Client: My target is a DUF695 domain-containing protein from Kurthia: MGYVTYLGINFPVDDLTIAKDFNFHLNSEHTDRLALTTVQNEFLHTKYVYAIQLPGELDDLNPQAKIESPIDYELARESLALLILLLRNNLHANDFAAVYFCWFGDEEEKLLGAAEIDLLSSQIPEIHTEERFLIRFNK

My starting design is a 79-residue minibinder: MSNGKPVEEMNLEELEKEYIRVLGEALRLAMKLNIVTPAVVKGFEFMSVMKDGKASPEDIREMRKRLLELIEEYKERLK

The two are predicted to dock like this:
């Protein structure tokens, strides 16, 4: 078992602009309803929560990974860029989304870090992620 | 391309790294244009195929070529 990434949004995932042209990789095989409810209530605070799969792991967005595993770091940066682009094009003004990631089974553990990203920013911010980390996206 | 190895001479590992690099350039341009198109999404979808070991070197070269064409299109739009 590895990291699990949870996406919180305030509209159904089927409403994303590219949903009919791209299968957003939902990780239904490991979807534990209790874990989803816990993450929703404790961290994400959104109407909908999904376990998702991105090409890069967002926990690789840190200085050590940049040095030790630069390809994994770059892939994580690209995955964050895709997520920002998707959310920017689909959220209403003044809405928010969030992602939370942790080791499988740690969903009830304390949050270790958080960052906020302005979806209207022209650049992808440098963030330093850790295990059990929340990223909130504001529009 | 100037001082780099020709794509036809790259082994699988080299091709995968090159694909990731080219996809990153396409994404950076898409961010500047503030667009999400089926073409860039297909580039990400193919990444999953490649990471699962289901892509041949020929597939990777073809998809890379399509991303390079997309990059040129994006550069033209940014002028």
């Amino acid at each position: 078992m590895g990291y699990v990434t949870y996406l919180g949004i305030n509209f159904p995932v089927d409403d994303l602009t590219i949903a009919k042209d791209f299968n957003f990789h939902l990780n239904s095989e490991h979807t534990d309803r209790l874990a989803l409810t816990t993450v929703q209530n404790e961290f994400l605070h959104t109407k909908y929560v999904y376990a998702i799969q991105l090409p890069g792991e967002l926990d690789d967005l840190n200085p050590q990974a940049k040095i030790e595993s630069p390809i994994d770091y770059e892939l994580a940066r690209e995955s964050l860029a895709l997520l920002i682009l998707l959310l920017r094009n689909n959220l209403h003004a003044n809405d928010f989304a969030a992602v939370y990631f942790c080791w499988f089974g740690d969903e009830e553990e304390k949050l270790l870090g958080a960052a906020e990203i302005d979806l209207l920013s022209s650049q992808i911010p440098e963030i330093h992620t850790e295990e059990r980390f929340l990223i909130r996206f504001n529009k | 391309m100037s001082n780099g190895k020709p794509v036809e001479e790259m082994n699988l590992e080299e091709l995968e790294k090159e694909y990731i690099r080219v996809l990153g350039e396409a994404l950076r341009l898409a961010m500047k244009l503030n667009i999400v198109t089926p073409a860039v999404v297909k580039g990400f979808e193919f990444m999953s195929v490649m990471k699962d070991g289901k892509a041949s070197p020929e597939d990777i070269r073809e998809m890379r070529k399509r991303l390079l064409e997309l990059i040129e299109e994006y550069k033209e739009r940014l002028k």

What is the site like?

Consultant: It is mostly helical. The target offers hydrophobic side chains, including Ile18, Phe22, Ile71, Leu75, Leu82 and Leu85, among charged ones such as Asp21, Glu78 and Arg88. All structures and outcomes here are computed predictions about the interface, not measurements.

Client: Take p.Val41Leu with p.Glu45Asn, in the binder's second helix. Keep or toss, binding-wise?

Consultant: The start has no reliable placement on the target, so the old contacts are unknown. Keep; predicted binding improves greatly, making this the best design so far. Leu41 nestles against target Ile18, Asp21, Phe22 and Leu82, while Asn45 hydrogen-bonds to the target backbone at Asp21 and Asn23. Longer hydrophobic reach and one less acid near Asp21 may both help.

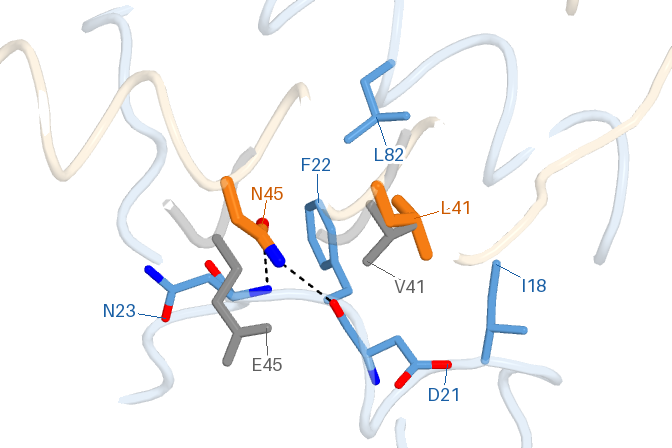
Replacements p.Val41Leu and p.Glu45Asn, old side chains gray and new orange, with target Ile18, Asp21, Phe22, Asn23 and Leu82 in blue. In every panel, a dashed line is a polar contact in that particular model; a bond that most other predictions lack is treated as absent in the text.

Client: Would adding p.Ala30Thr and p.Ser48Thr make it bind better or worse?

Consultant: Binder Ala30 grazes target Leu85, and Ser48 grazes target Asn23 and Pro55. The prediction is far worse. Thr30 rests on Leu85 and Thr48 hydrogen-bonds to Asn23, but binder Arg28 loses its salt bridge to target Glu78. The branched side chains may shift the fit.

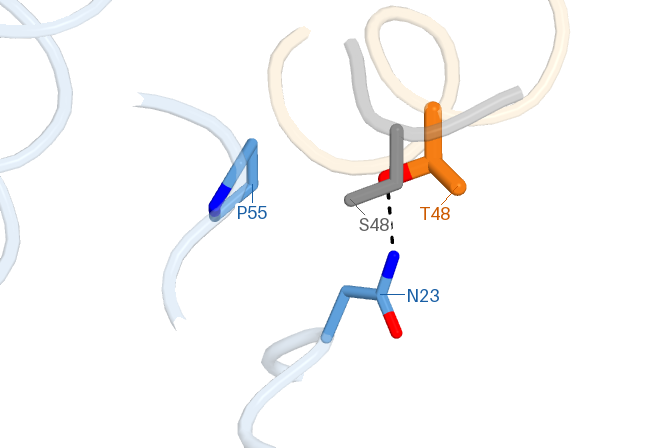
Replacement p.Ser48Thr beside target Asn23 and Pro55.

Client: Does p.Asn45Met, replacing that partner of the target backbone, improve complementarity?

Consultant: No, modelled binding worsens sharply. Met45 lies against target Phe22, but its side chain cannot donate asparagine's hydrogen bonds, which probably matter more.

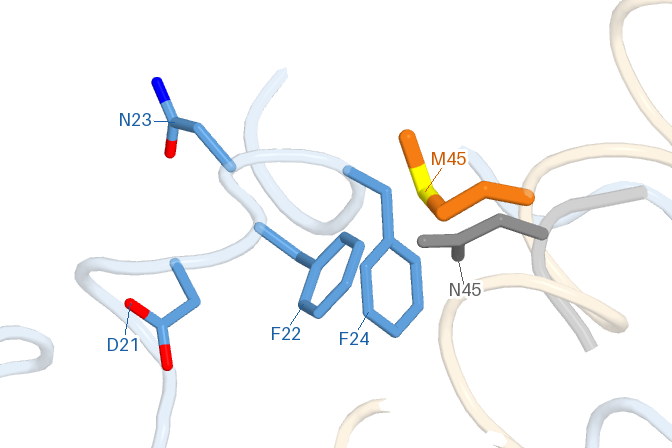
Replacement p.Asn45Met with target Asp21, Phe22, Asn23 and Phe24.

Client: Keep or toss p.Leu27Lys with p.Leu41Ile?

Consultant: Leu27, in the binder's first helix, leans on target Glu78, and Leu41 fills the patch around target Phe22. Toss; predicted binding is far worse, with no dependable pose. Added charge or altered branching could be responsible.

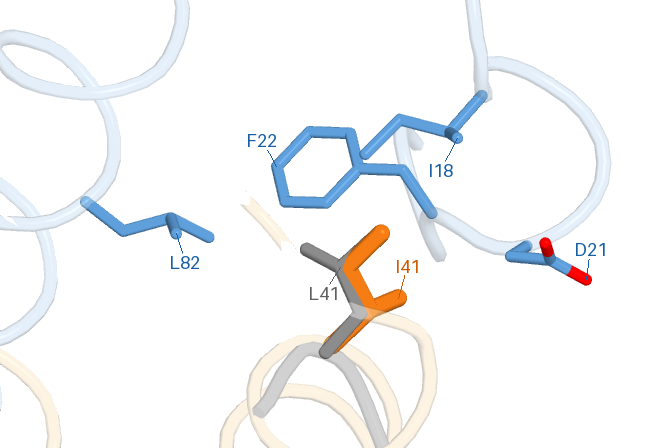
Replacement p.Leu41Ile, laid onto the earlier design's pose, with target Ile18, Asp21, Phe22 and Leu82.

Client: Would p.Asn34Asp bind better or worse than the best design so far?

Consultant: Asn34, in the binder's loop, hydrogen-bonds to target Asn89. Much worse, by prediction. Asp34 retains that bond and adds a salt bridge to target Arg88, yet binder Arg28 lets go of target Glu78 and Ile124. The new pairing may come at the expense of the first helix's fit.

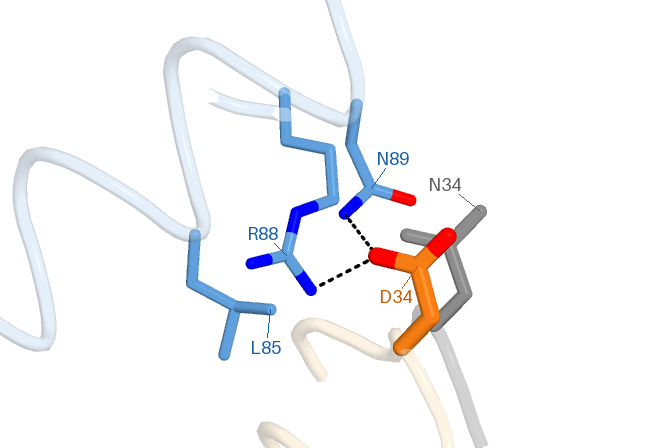
Replacement p.Asn34Asp near target Leu85, Arg88 and Asn89.

Client: Do p.Ile20Tyr and p.Leu27Phe improve the fit?

Consultant: In the first helix, Ile20 sits against target Glu74 and Leu75, and Leu27 against target Glu78. No, computed binding falls steeply, and the binder has no trustworthy placement. One or both rings may be too bulky.

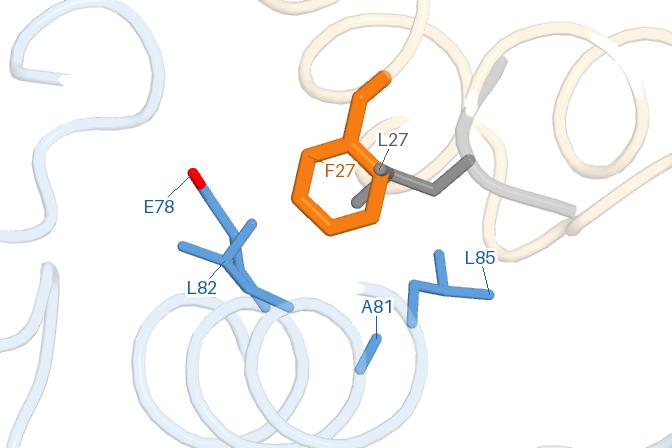
Replacement p.Leu27Phe with target Glu78, Ala81, Leu82 and Leu85.

Client: What about p.Pro38Gln with p.Lys51Ser: keep or toss?

Consultant: In the second helix, Pro38 brushes target Asp21, while Lys51 hydrogen-bonds to the backbone of target Pro55 and lies along target Leu75. Toss; expected binding is far worse, and the pose is uncertain. Serine is probably too short for lysine's role, though losing proline could also matter.

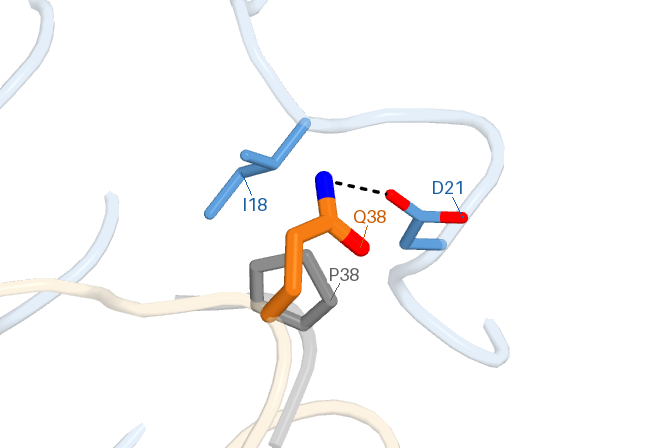
Replacement p.Pro38Gln beside target Ile18 and Asp21.

Client: Better or worse with p.Ile20Val and p.Leu41Val?

Consultant: Ile20 reaches target Leu75, and Leu41 reaches target Leu82. Far worse, as modelled. Val20 touches target Ile71 and Glu74, and Val41 retains target Ile18, Asp21 and Phe22, but both leucine contacts disappear. Valine seems too short at one or both positions.

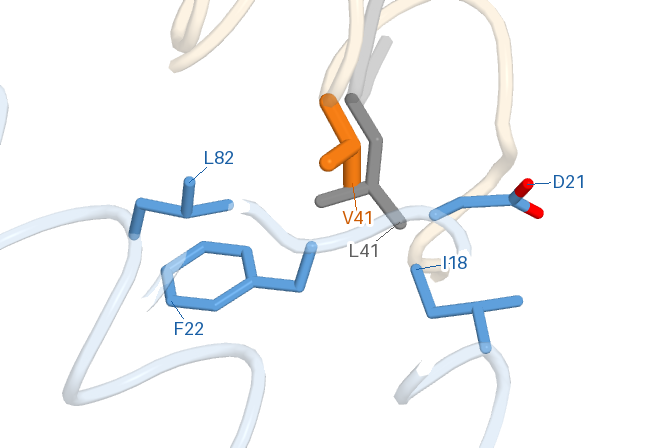
Replacement p.Leu41Val with target Ile18, Asp21, Phe22 and Leu82.

Client: Does p.Met31Asp with p.Ser48Ile make the surfaces match better?

Consultant: Met31, in the first helix, covers target Ile84, Leu85 and Ile124, and its backbone bonds to target Arg88; binder Ser48 makes only glancing contact. No, predicted binding worsens. Asp31 forms a salt bridge with Arg88, and Ile48 meets target Gln53 and Pro55. These gains probably fail to repay the lost hydrophobic cover.

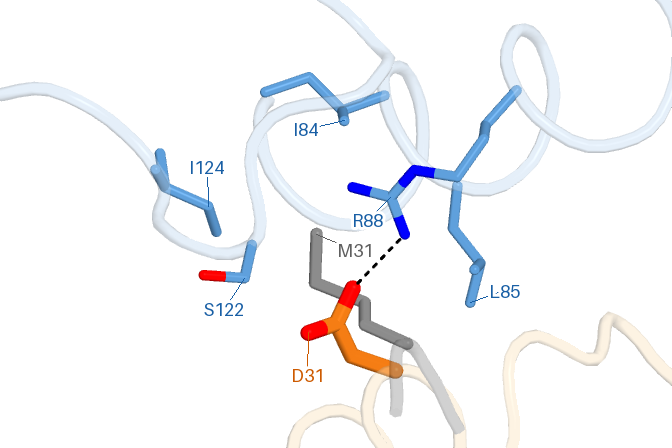
Replacement p.Met31Asp among target Ile84, Leu85, Arg88 and Ile124.

Client: And p.Glu13Asp, keep or toss?

Consultant: Glu13, early in the first helix, just reaches target Ile71. Toss; computed binding is much worse. Asp13 has no lasting contact, and binder Arg28 again loses its salt bridge. The small local change does not explain so large a drop.

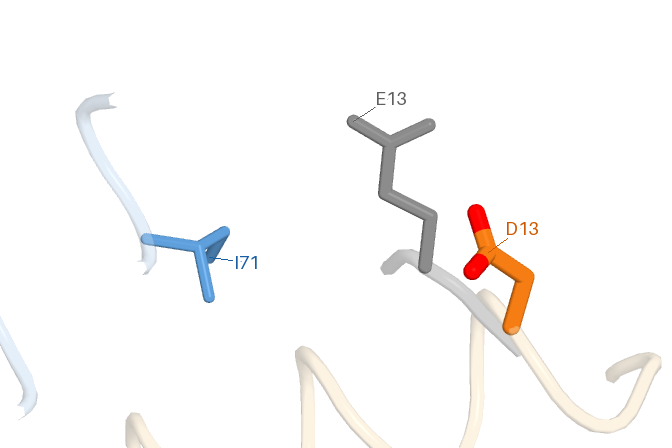
Replacement p.Glu13Asp near target Ile71.

Client: Would the p.Glu16Met variant bind better or worse?

Consultant: Glu16, a turn further along, also skims target Ile71. Better, in the prediction, and this becomes the best design so far. Met16 settles onto Ile71, which likely suits a nonpolar neighbor more than an acid.

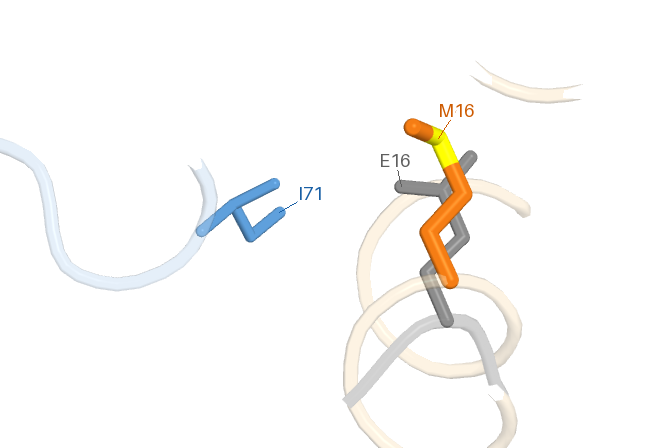
Replacement p.Glu16Met near target Ile71.

Client: With Met16 in place, do p.Met31Leu and p.Lys51Tyr improve complementarity?

Consultant: Met31 still covers target Ile84, Leu85 and Ile124, and Lys51 holds the backbone of target Pro55. No, modelled binding worsens greatly. Leu31 misses Ile84, and Tyr51 trades the backbone bond for one to target Asp72. Either could unseat the binder, whose Met16 also leaves target Ile71.

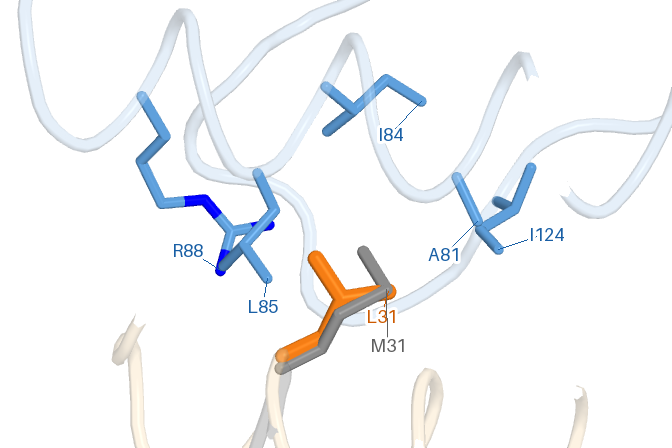
Replacement p.Met31Leu with target Ala81, Ile84, Leu85, Arg88 and Ile124.

Client: Keep or toss p.Ser48Val by itself?

Consultant: Ser48 lightly touches target Pro55. Toss; predicted binding drops a long way. Val48 presses on Pro55, while binder Met47 loses target Glu78. This position may have little room, consistent with the earlier threonine and isoleucine variants.

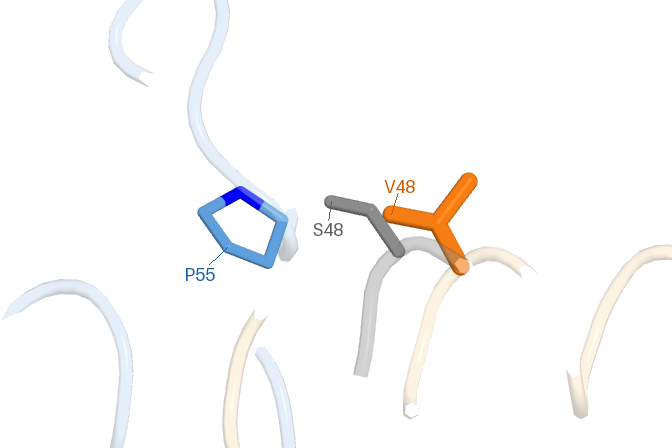
Replacement p.Ser48Val beside target Pro55.

Client: Is p.Pro38Gln better or worse than the best design so far when paired with p.Lys51Tyr?

Consultant: Pro38 borders target Asp21, and Lys51 engages target Pro55 and Leu75. Expected binding is far worse, with no reliable pose to inspect. Every variant lacking Lys51 suffers, which hints that its backbone bond matters, but each carries another replacement too.

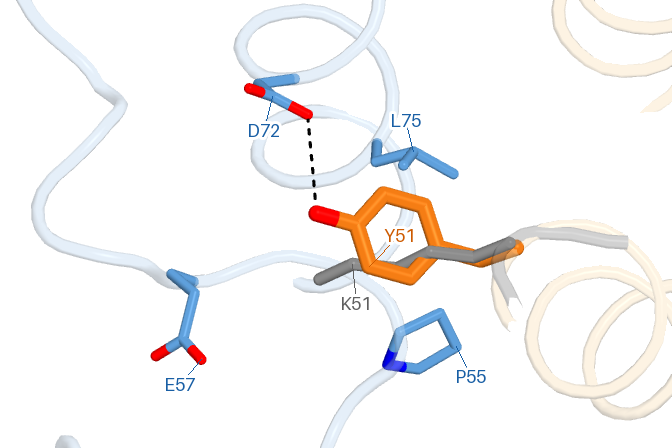
Replacement p.Lys51Tyr with target Pro55, Glu57, Asp72 and Leu75.

Client: Do p.Phe44Met and p.Ser48Met improve the interface?

Consultant: Phe44, in the second helix, sits among target Phe22, Pro55, Ser79 and Leu82, with binder Ser48 at Pro55's edge. No, computed binding is much poorer. Met44 loses Ser79, while Met48 spreads over target His25, Gln53 and Pro55. The missing ring, crowding at position 48, or both may be to blame.

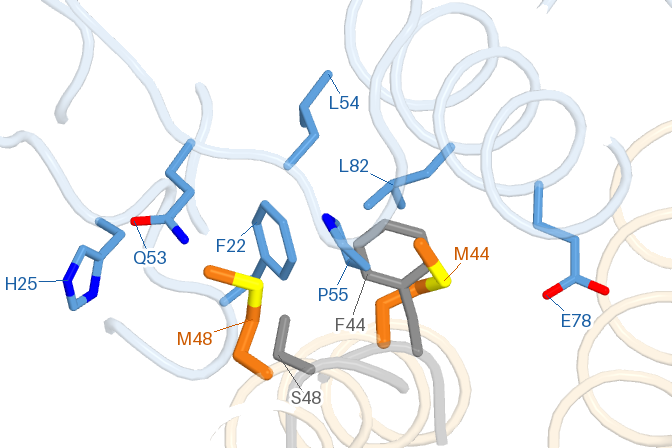
Replacements p.Phe44Met and p.Ser48Met with target Phe22, His25, Gln53, Pro55 and Leu82.

Client: Keep or toss p.Met16Phe with p.Lys17Met?

Consultant: Both old residues rest on target Ile71. Either; predicted binding is about the same, so the best design so far stands. Phe16 and Met17 also rest on Ile71, apparently exchanging like for like, while binder Lys51 slips off target Leu75.

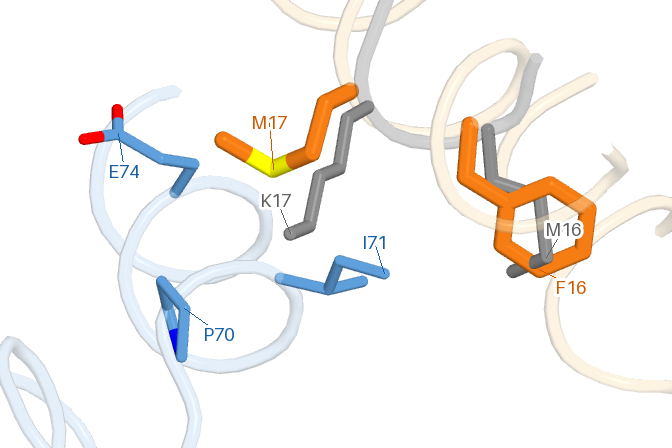
Replacements p.Met16Phe and p.Lys17Met near target Pro70, Ile71 and Glu74.

Client: Would p.Pro38Ala with p.Leu41Arg bind better or worse?

Consultant: Pro38 grazes target Asp21, and Leu41 contacts target Ile18, Asp21, Phe22 and Leu82. Far worse, as modelled. Ala38 makes no stable contact. Arg41 gains a salt bridge to Asp21 but abandons Ile18 and Leu82, suggesting that charge is a poor substitute for hydrophobic filling here.

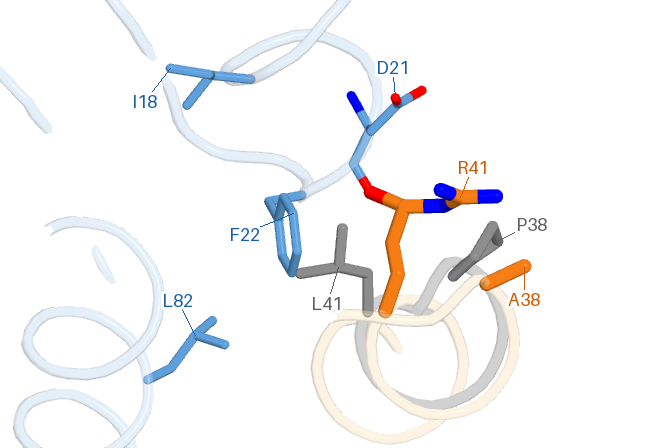
Replacements p.Pro38Ala and p.Leu41Arg with target Ile18, Asp21, Phe22 and Leu82.

Client: Does p.Lys17Met with p.Leu23Phe improve complementarity?

Consultant: In the first helix, Lys17 touches target Ile71, and Leu23 has no consistent partner. Yes, predicted binding improves, and both are kept. Met17 spans target Ile71 and Glu74, Phe23 lies on target Glu78, and binder Leu27 moves from Glu78 to target Ala81 and Leu82. That more hydrophobic setting for Leu27 may help, though neither replacement appears alone.

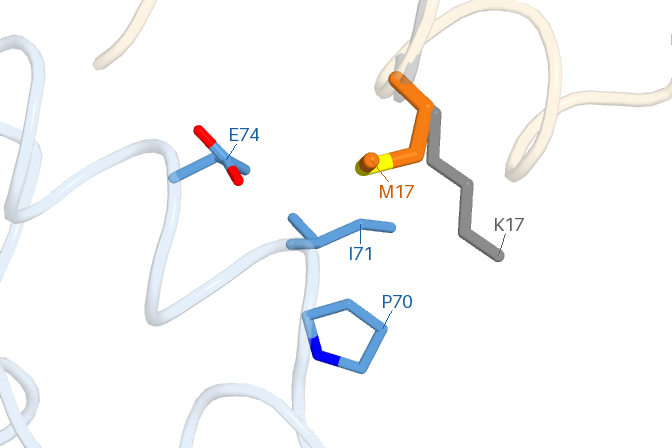
Replacement p.Lys17Met near target Pro70, Ile71 and Glu74.

Client: Which design is best overall?

Consultant: That one, with a confidently modelled interface and predicted binding far better than the start's. It carries p.Glu16Met, p.Lys17Met, p.Leu23Phe, p.Val41Leu and p.Glu45Asn: MSNGKPVEEMNLEELMMEYIRVFGEALRLAMKLNIVTPAVLKGFNFMSVMKDGKASPEDIREMRKRLLELIEEYKERLK

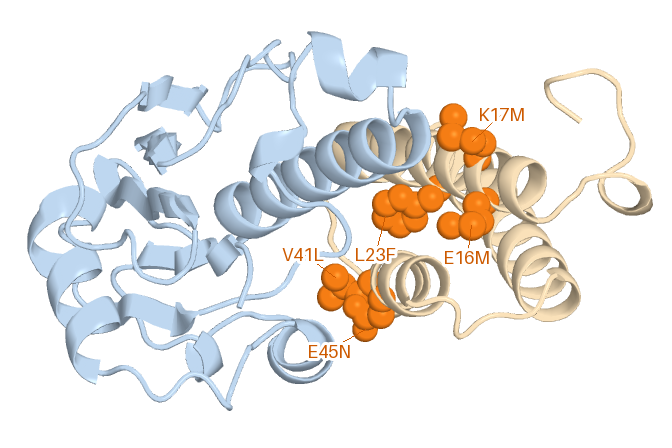
The whole final complex, target pale blue and binder pale orange, with side chains that differ from the start as orange spheres.

Client: So what does this target want from a binder?

Consultant: The predictions favor two helices with hydrophobic faces, secured by a few polar contacts. On the first, they favor methionines at 16 and 17 over target Ile71, Ile20 on target Leu75, Phe23 on target Glu78, Leu27 on target Ala81 and Leu82, and Met31 on target Leu85 and Ile124. On the second, they favor Leu41 between target Ile18 and Leu82, an aromatic Phe44 between target Pro55 and Leu82, and a small serine at 48.

The favored polar contacts run from binder Asn45 and Lys51 to the target backbone, and from binder Asn34 to target Asn89. Binder Arg28's salt bridge to target Glu78 vanishes in many poorer variants, though no replacement tests it directly.

Single replacements argue against aspartate at 13 or 34, methionine at 45 and valine at 48. Paired ones argue, less firmly, against charge at 27, 31 or 41, valine at 20 or 41, and replacing Pro38 or Lys51. A new salt bridge or hydrogen bond is seldom predicted to pay when existing contacts are lost along the way.